Designing a small helical binder for an ASCH domain

The ASCH domain-containing protein from Micromonosporaceae poses a problem of mixed chemistry. The site offers greasy side chains on a helix and on neighboring strands, with several arginines nearby. A binder has to cover nonpolar surface while accommodating charges that are costly to take out of water. All structures and binding effects here are model predictions, and experiments might show something different.

The target sequence: MTGLNVRVRLLRTRIAPGAPVLTTRLTIWWRGTRFRIHDESGRAYADLAADVSEPRGFGRTPRTMEEFMDAATAVPDRGRTDLYGDLDEPVGLVDEPRARPWEVPVARIAPIAAQVLAGDLDGQVPGGRETVLGRECVEYLGVLEGNEGGRAFRSEVRRLVSGPYVLLREVVDLDGGLLRLRAEAASLDEGAVTASDVDPPG

The starting design, a 73-residue minibinder with four helices: MKEYMKFFFKLHDLLEYGLDESDVISLYSEADELGFGEIEDEEDRKFINDFIDYLKKKYPNNPIVQEIIKLMR

Co-folded model of the target and the binder:
């Protein structure tokens, strides 16, 4: 019996001025180097490689706002997007309702804790320690600054990671509260992940 | 499909399901790269203005949306 076996359920909360607090669910399964991510707001992952017009079944470019809204609202069930991958393989899979599963580089979907520990995210340095849900964690701290669209931005990121690949908390603060994101583990289940939990359907 | 229309679908979806930090940054970059101020086709300009009006009505107090609208002009 070797290798990682854990399911983490996180609540992801988005806070912006003038908006209700929005909370969605994120579940990550690990079995060895294989992973599955279930993201309640999975349309963001679908945009990684997909032509927006193709999945909607609309045959031509909308010419009016009414046609746009008809096409935009035709997209079904956004409460299920599953990402499957293996850190030892180059290609993973995106599975969404009403679309054929499609391939994506694992590097683009690898769970964030794996990216932090691999050193794939610039400026992430280890800081303090904390125990969460019975796991010893290291807090990784980062600042991302840049200019996009003629607009300077500064993002502060704190990630609480337990080796080898478990994310227990992520806090992002864009431009001093313009957008604040907090993902926090609500539960952690050791040893219960089966092959079927992390194997793509079919 | 025109590139700005793909951006509108993406923006609509992300606003409906919640923006992450990387989404905000990506949307700023994409809006700038599209060069909305350089789009002169009369039908395109009408649609873009209608979409801006839609955003203003639906998200009047969202500073991220306000910044994106500035980039769409």
């Amino acid at each position: 019996m070797t290798g990682l076996n854990v399911r983490v359920r996180l609540l992801r909360t988005r806070i912006a001025p003038g908006a209700p607090v929005l909370t969605t669910r994120l579940t990550i399964w690990w079995r060895g180097t294989r992973f599955r991510i279930h993201d309640e707001s999975g349309r963001a992952y679908a945009d990684l490689a997909a032509d927006v017009s193709e999945p909607r079944g609309f045959g031509r470019t909308p010419r009016t706002m009414e046609e746009f809204m008809d096409a935009a609202t035709a997209v079904p069930d956004r409460g299920r997007t599953d990402l499957y991958g293996d850190l030892d393989e180059p290609v993973g899979l995106v599975d969404e309702p009403r679309a054929r599963p499609w391939e994506v580089p694992v590097a683009r979907i690898a769970p964030i804790a794996a990216q932090v520990l691999a050193g794939d995210l610039d400026g992430q340095v280890p800081g303090g320690r904390e125990t969460v849900l019975g796991r010893e964690c290291v807090e990784y701290l980062g600042v991302l600054e840049g200019n996009e669209g003629g607009r300077a931005f500064r993002s502060e990121v704190r990630r609480l990671v337990s080796g080898p690949y478990v994310l227990l908390r992520e806090v992002v603060d864009l431009d001093g509260g313009l957008l604040r994101l907090r993902a926090e583990a609500a539960s952690l289940d050791e040893g219960a992940v089966t092959a079927s939990d992390v194997d793509p359907p079919g | 499909m025109k590139e700005y229309m793909k951006f509108f679908f993406k923006l609509h979806d992300l606003l409906e399901y919640g923006l992450d930090e990387s989404d905000v940054i990506s949307l700023y970059s994409e809006a700038d790269e599209l060069g909305f101020g350089e789009i002169e086709d009369e039908e395109d300009r009408k649609f873009i203005n209608d979409f801006i009006d839609y955003l203003k009505k639906k998200y009047p107090n969202n500073p991220i949306v306000q910044e994106i609208i500035k980039l769409m002009r």

Each variant makes several replacements in the binder and is compared with the baseline, the best design so far.

With D13F and E21F, the modelled interaction gets weaker. On helix 1, D13 trades salt bridges with target R56 and R78 for packing against A72 and V75. On helix 2, F21 adds contact with target L174 but cannot keep the hydrogen bond to S155. The extra nonpolar contact apparently does not repay the lost polar bonds.

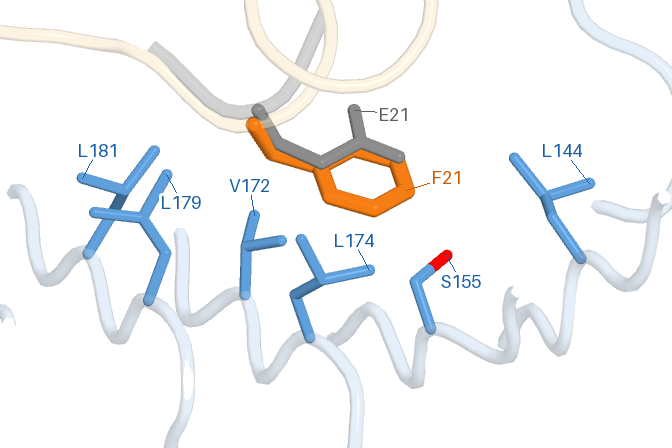
E21F near target S155, V172 and L174, with the old side chain gray, the new one orange and target residues blue. Dashes in these pictures mark polar contacts in a single prediction; the description keeps to bonds found in a majority of the models.

F9K and Y17E, both on helix 1, weaken the modelled interaction. F9 lay against a patch including target P62, F68, A71 and A72. Lysine keeps F68 but leaves much of that patch and brings positive charge near R78, a likely cost even though binder E17 gains a salt bridge with that arginine.

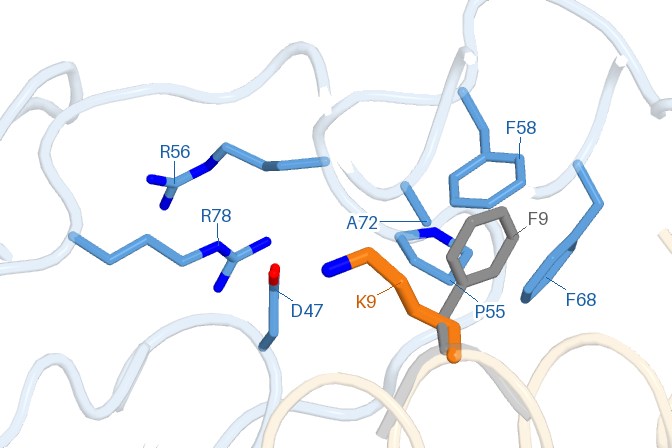
F9K with target P55, F58, F68 and R78.

Pairing F47H with F51L on helix 3 gives a weaker modelled interaction. Both phenylalanines rested on target M65 and F68. H47 retains only M65, and L51 shifts to M69, suggesting that smaller side chains cover this helix less well.

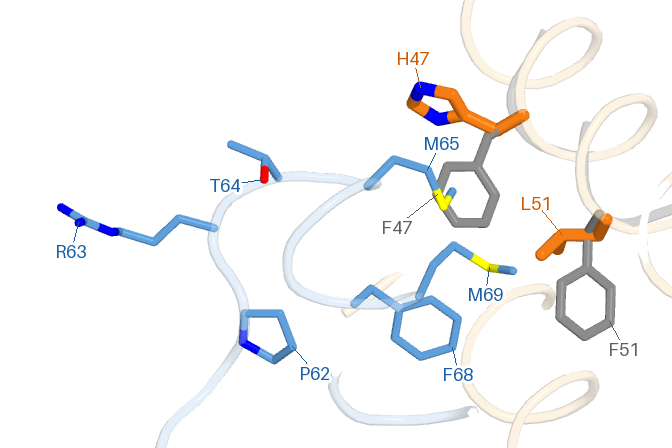
F47H and F51L with target M65, F68 and M69.

Under K2Y, H12I, G18K and E21M, the modelled interaction gets much weaker, and no reliable pose emerges. Loop residues K2 and G18 had only grazed the target, while H12 on helix 1 lay against target F68, M69 and A72, and E21 bonded to S155. The damage cannot be traced to one replacement.

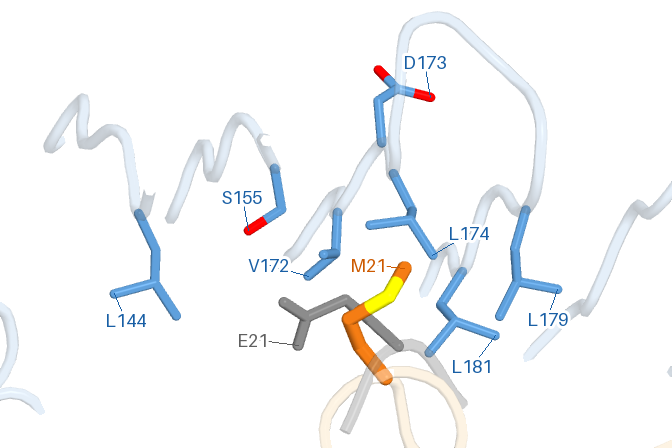
E21M with target S155, V172 and L174.

M5L, F9Y, S29K and I64V leave the modelled interaction about the same, so the baseline stands. On helix 1, L5 keeps only target P62, while Y9 still covers F68, A71 and A72. K29 on helix 2 loses a hydrogen bond to target E148 but stays against it, and V64 on helix 4 still meets L178. The largely conservative chemistry may explain the tolerance.

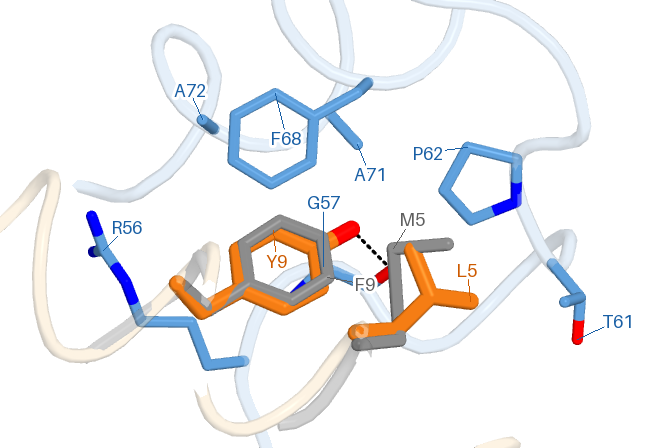
F9Y and M5L with target T61, P62, F68 and A72.

With Y28F and D32K on helix 2, the modelled interaction gets stronger. Without its hydroxyl, the ring at 28 leaves target E148, keeps R151 and reaches nonpolar F153 and L178. K32 hydrogen bonds to the backbone of target G149, which aspartate merely rested against, and removes a negative charge from the vicinity of E148. Either could help, and both enter the new baseline.

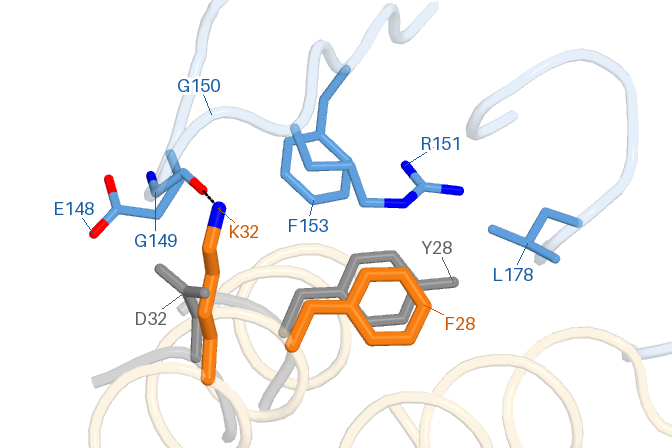
Y28F and D32K with target E148, G149, R151 and F153.

F47H and F51W make the modelled interaction much weaker, with no dependable pose. F47H fared less badly alongside leucine at 51, so bulky tryptophan may crowd target M65 and F68, although the baseline has also changed since then.

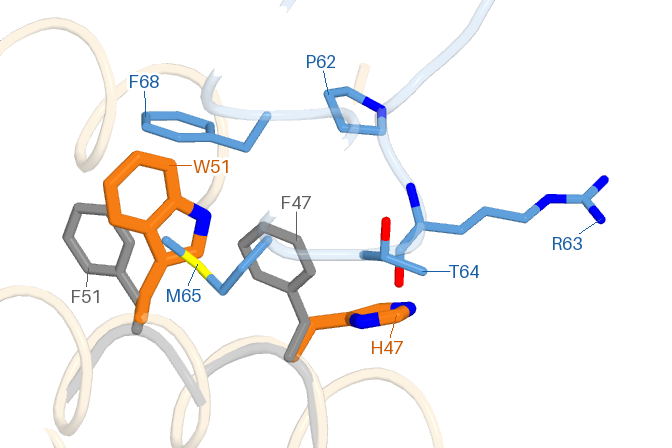
F47H and F51W, laid onto the earlier design's pose, with target M65 and F68.

Combining L14A, E21R, S29E and F51W sharply weakens the modelled interaction and leaves the pose uncertain. L14 on helix 1 had scarcely met the target. The others reverse the charge facing target S155, put an acid where serine touched E148, and enlarge the ring at 51 again. Any could be responsible.

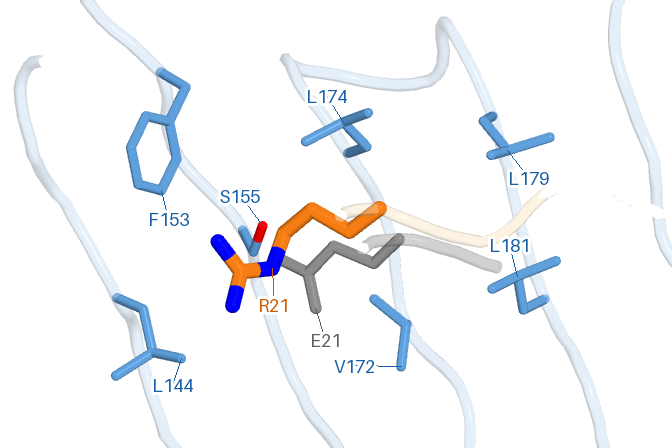
E21R with target S155, V172 and L174.

The modelled interaction is also much weaker with L14R, L19K, D23E and F51Y, again without a trustworthy pose. L14 and loop residue L19 lay at the edge of target R43, so positive charges there may be repelled. They could also compete with the salt bridge to R43 from position 23 on helix 2, while Y51 brings a hydroxyl to a greasy patch.

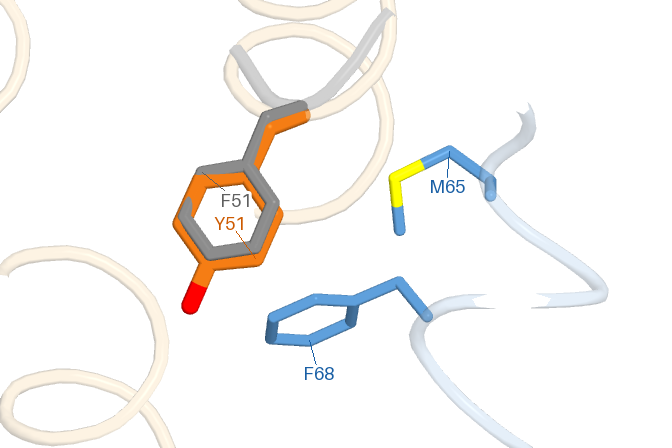
F51Y, laid onto the earlier design's pose, with target M65 and F68.

F9Y with D23Y yields a weaker modelled interaction. Y9 loses target P62. Y23 hydrogen bonds to the backbone of target D47 and L48, but both its own salt bridge to R43 and that of binder D20 disappear. Since F9Y was tolerated in other company, the lost charge pairs are the likelier cause.

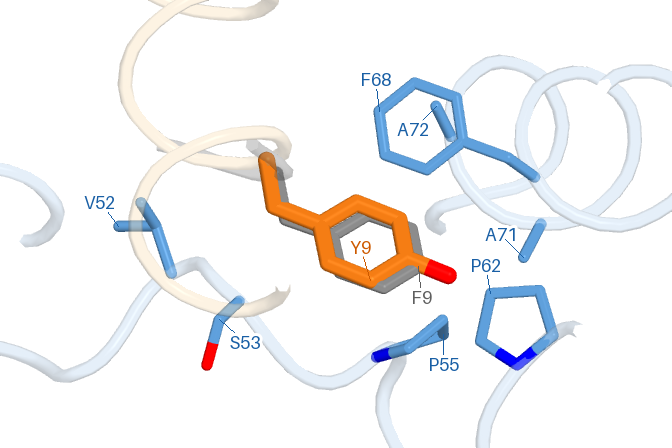
F9Y with target P62, F68, A71 and A72.

With M5F and D13S, the modelled interaction gets much weaker. Flexible methionine spanned target T61, P62 and F68, whereas the rigid ring meets only P62. Short, neutral serine gives up the salt bridges to target R56 and R78, so helix 1 loosens in two places.

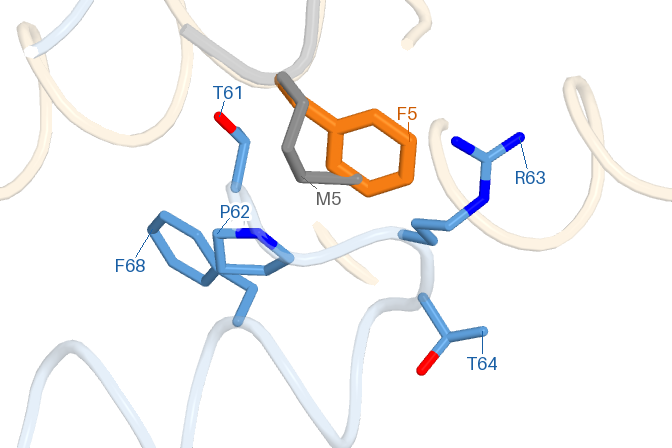
M5F with target T61, P62 and F68.

The loop replacements D20H and N61H weaken the modelled interaction greatly. H20 loses the salt bridge to target R43, and H61 drifts from an already faint contact with target P17 and G18. Binder D23 also loses R43, and D13 switches to it from R78, suggesting that these charge pairs depend on each other.

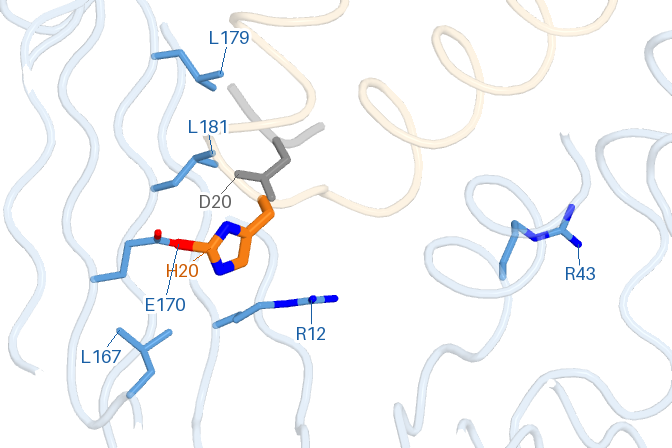
D20H with target R12, R43 and L181.

G18P and D20P produce a much weaker modelled interaction, with no convincing pose. Both original residues engaged target R43, G18 through a backbone hydrogen bond and D20 through its charge. Prolines remove that charge and probably distort the loop between helices 1 and 2.

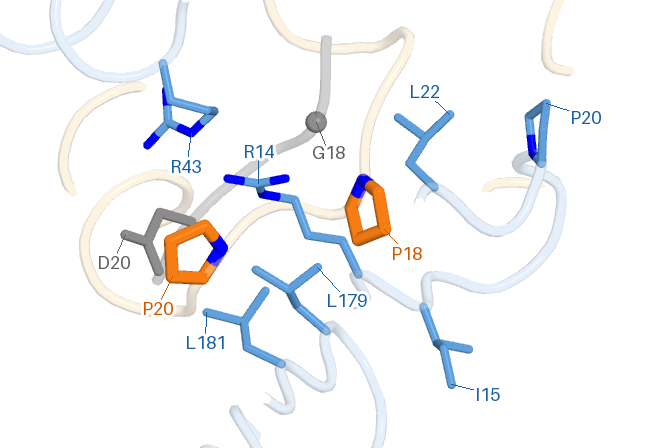
D20P and G18P, laid onto the earlier design's pose, with target R14, R43 and L181.

For M1R, D13Y, E16K and E21S, the modelled interaction gets weaker. Neither R1 at the chain's start nor K16 on helix 1 finds a lasting partner. Y13 forfeits the salt bridges to target R56 and R78, and S21 keeps L174 but loses S155 and V172. Those losses seem to outweigh new contacts by binder Y17.

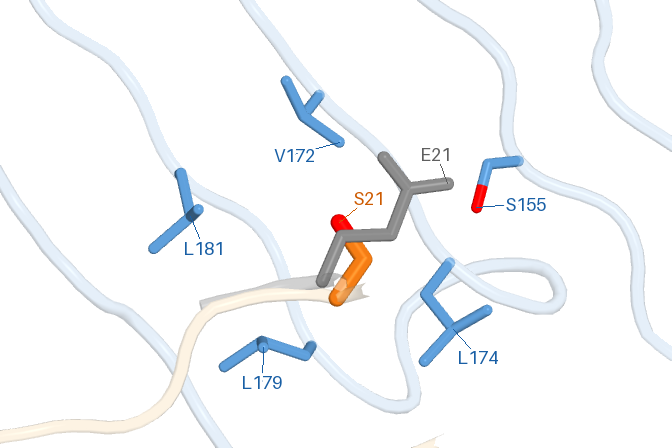
E21S with target S155, V172 and L174.

With F8L, H12F, Y17F and N62T, the modelled interaction gets stronger. On helix 1, L8 still touches target F68, F12 extends histidine's footprint on F68, M69 and A72 to T73, and F17 adds G42 and R43 to its contact with R78. In the loop before helix 4, T62 gains a hydrogen bond to the backbone of target G18. Broader packing plausibly helps, though no replacement is tested alone. All four join the baseline.

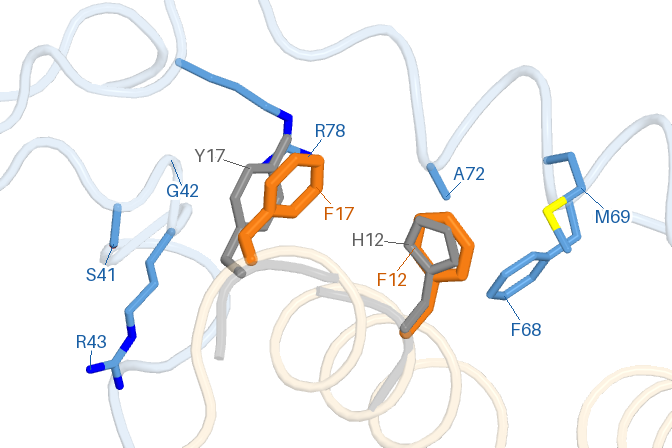
H12F and Y17F with target R43, F68, M69 and R78.

F12L, E21D, S29R and K32Y make the modelled interaction much weaker. L12 keeps only target M69, and binder M5 and F9 lose contacts too. Helix 2 explains little: D21 still bonds to target S155, R29 gains a salt bridge with E148, and Y32 stays against G149. Losing the ring at 12 is the leading suspect.

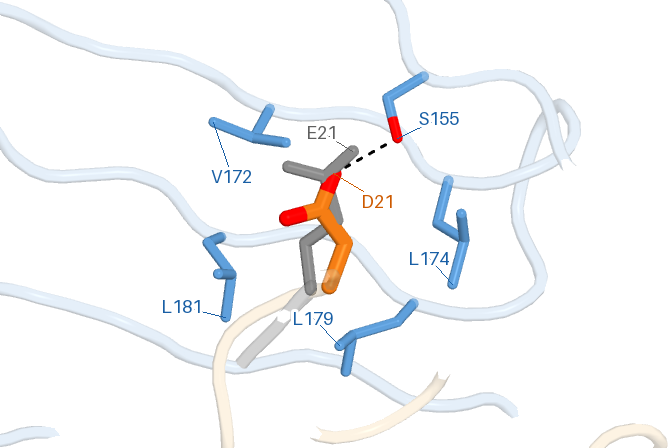
E21D with target S155, V172 and L174.

The best design overall carries F8L, H12F, Y17F, Y28F, D32K and N62T. Its modelled interaction is much stronger than the starting design's, and its interface is predicted with confidence.

Its sequence: MKEYMKFLFKLFDLLEFGLDESDVISLFSEAKELGFGEIEDEEDRKFINDFIDYLKKKYPNTPIVQEIIKLMR

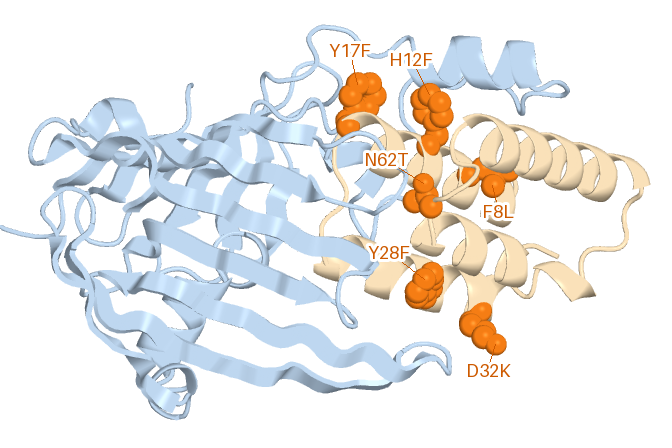
The final complex, with the target pale blue, the binder pale orange and side chains that differ from the start as orange spheres.

The predictions favor broad nonpolar coverage of the target helix around M65, F68, M69 and A72, using phenylalanines at binder positions 9, 12, 47 and 51 and a flexible methionine at 5. They also favor phenylalanine at 28 against target R151 and F153, and at 17 against R43 and R78. Around this packing, they favor acids at binder 13, 20 and 23 to pair with target arginines, glutamate at 21 for S155, and lysine at 32 and threonine at 62 near exposed target backbone.

Because replacements came in groups, these preferences are inferences. The predictions argue against trading those acids for neutral or aromatic residues, placing positive charge near target R43 or R78, shrinking the ring at binder 12, altering the pair at 47 and 51, or stiffening the loop at 18 and 20 with prolines.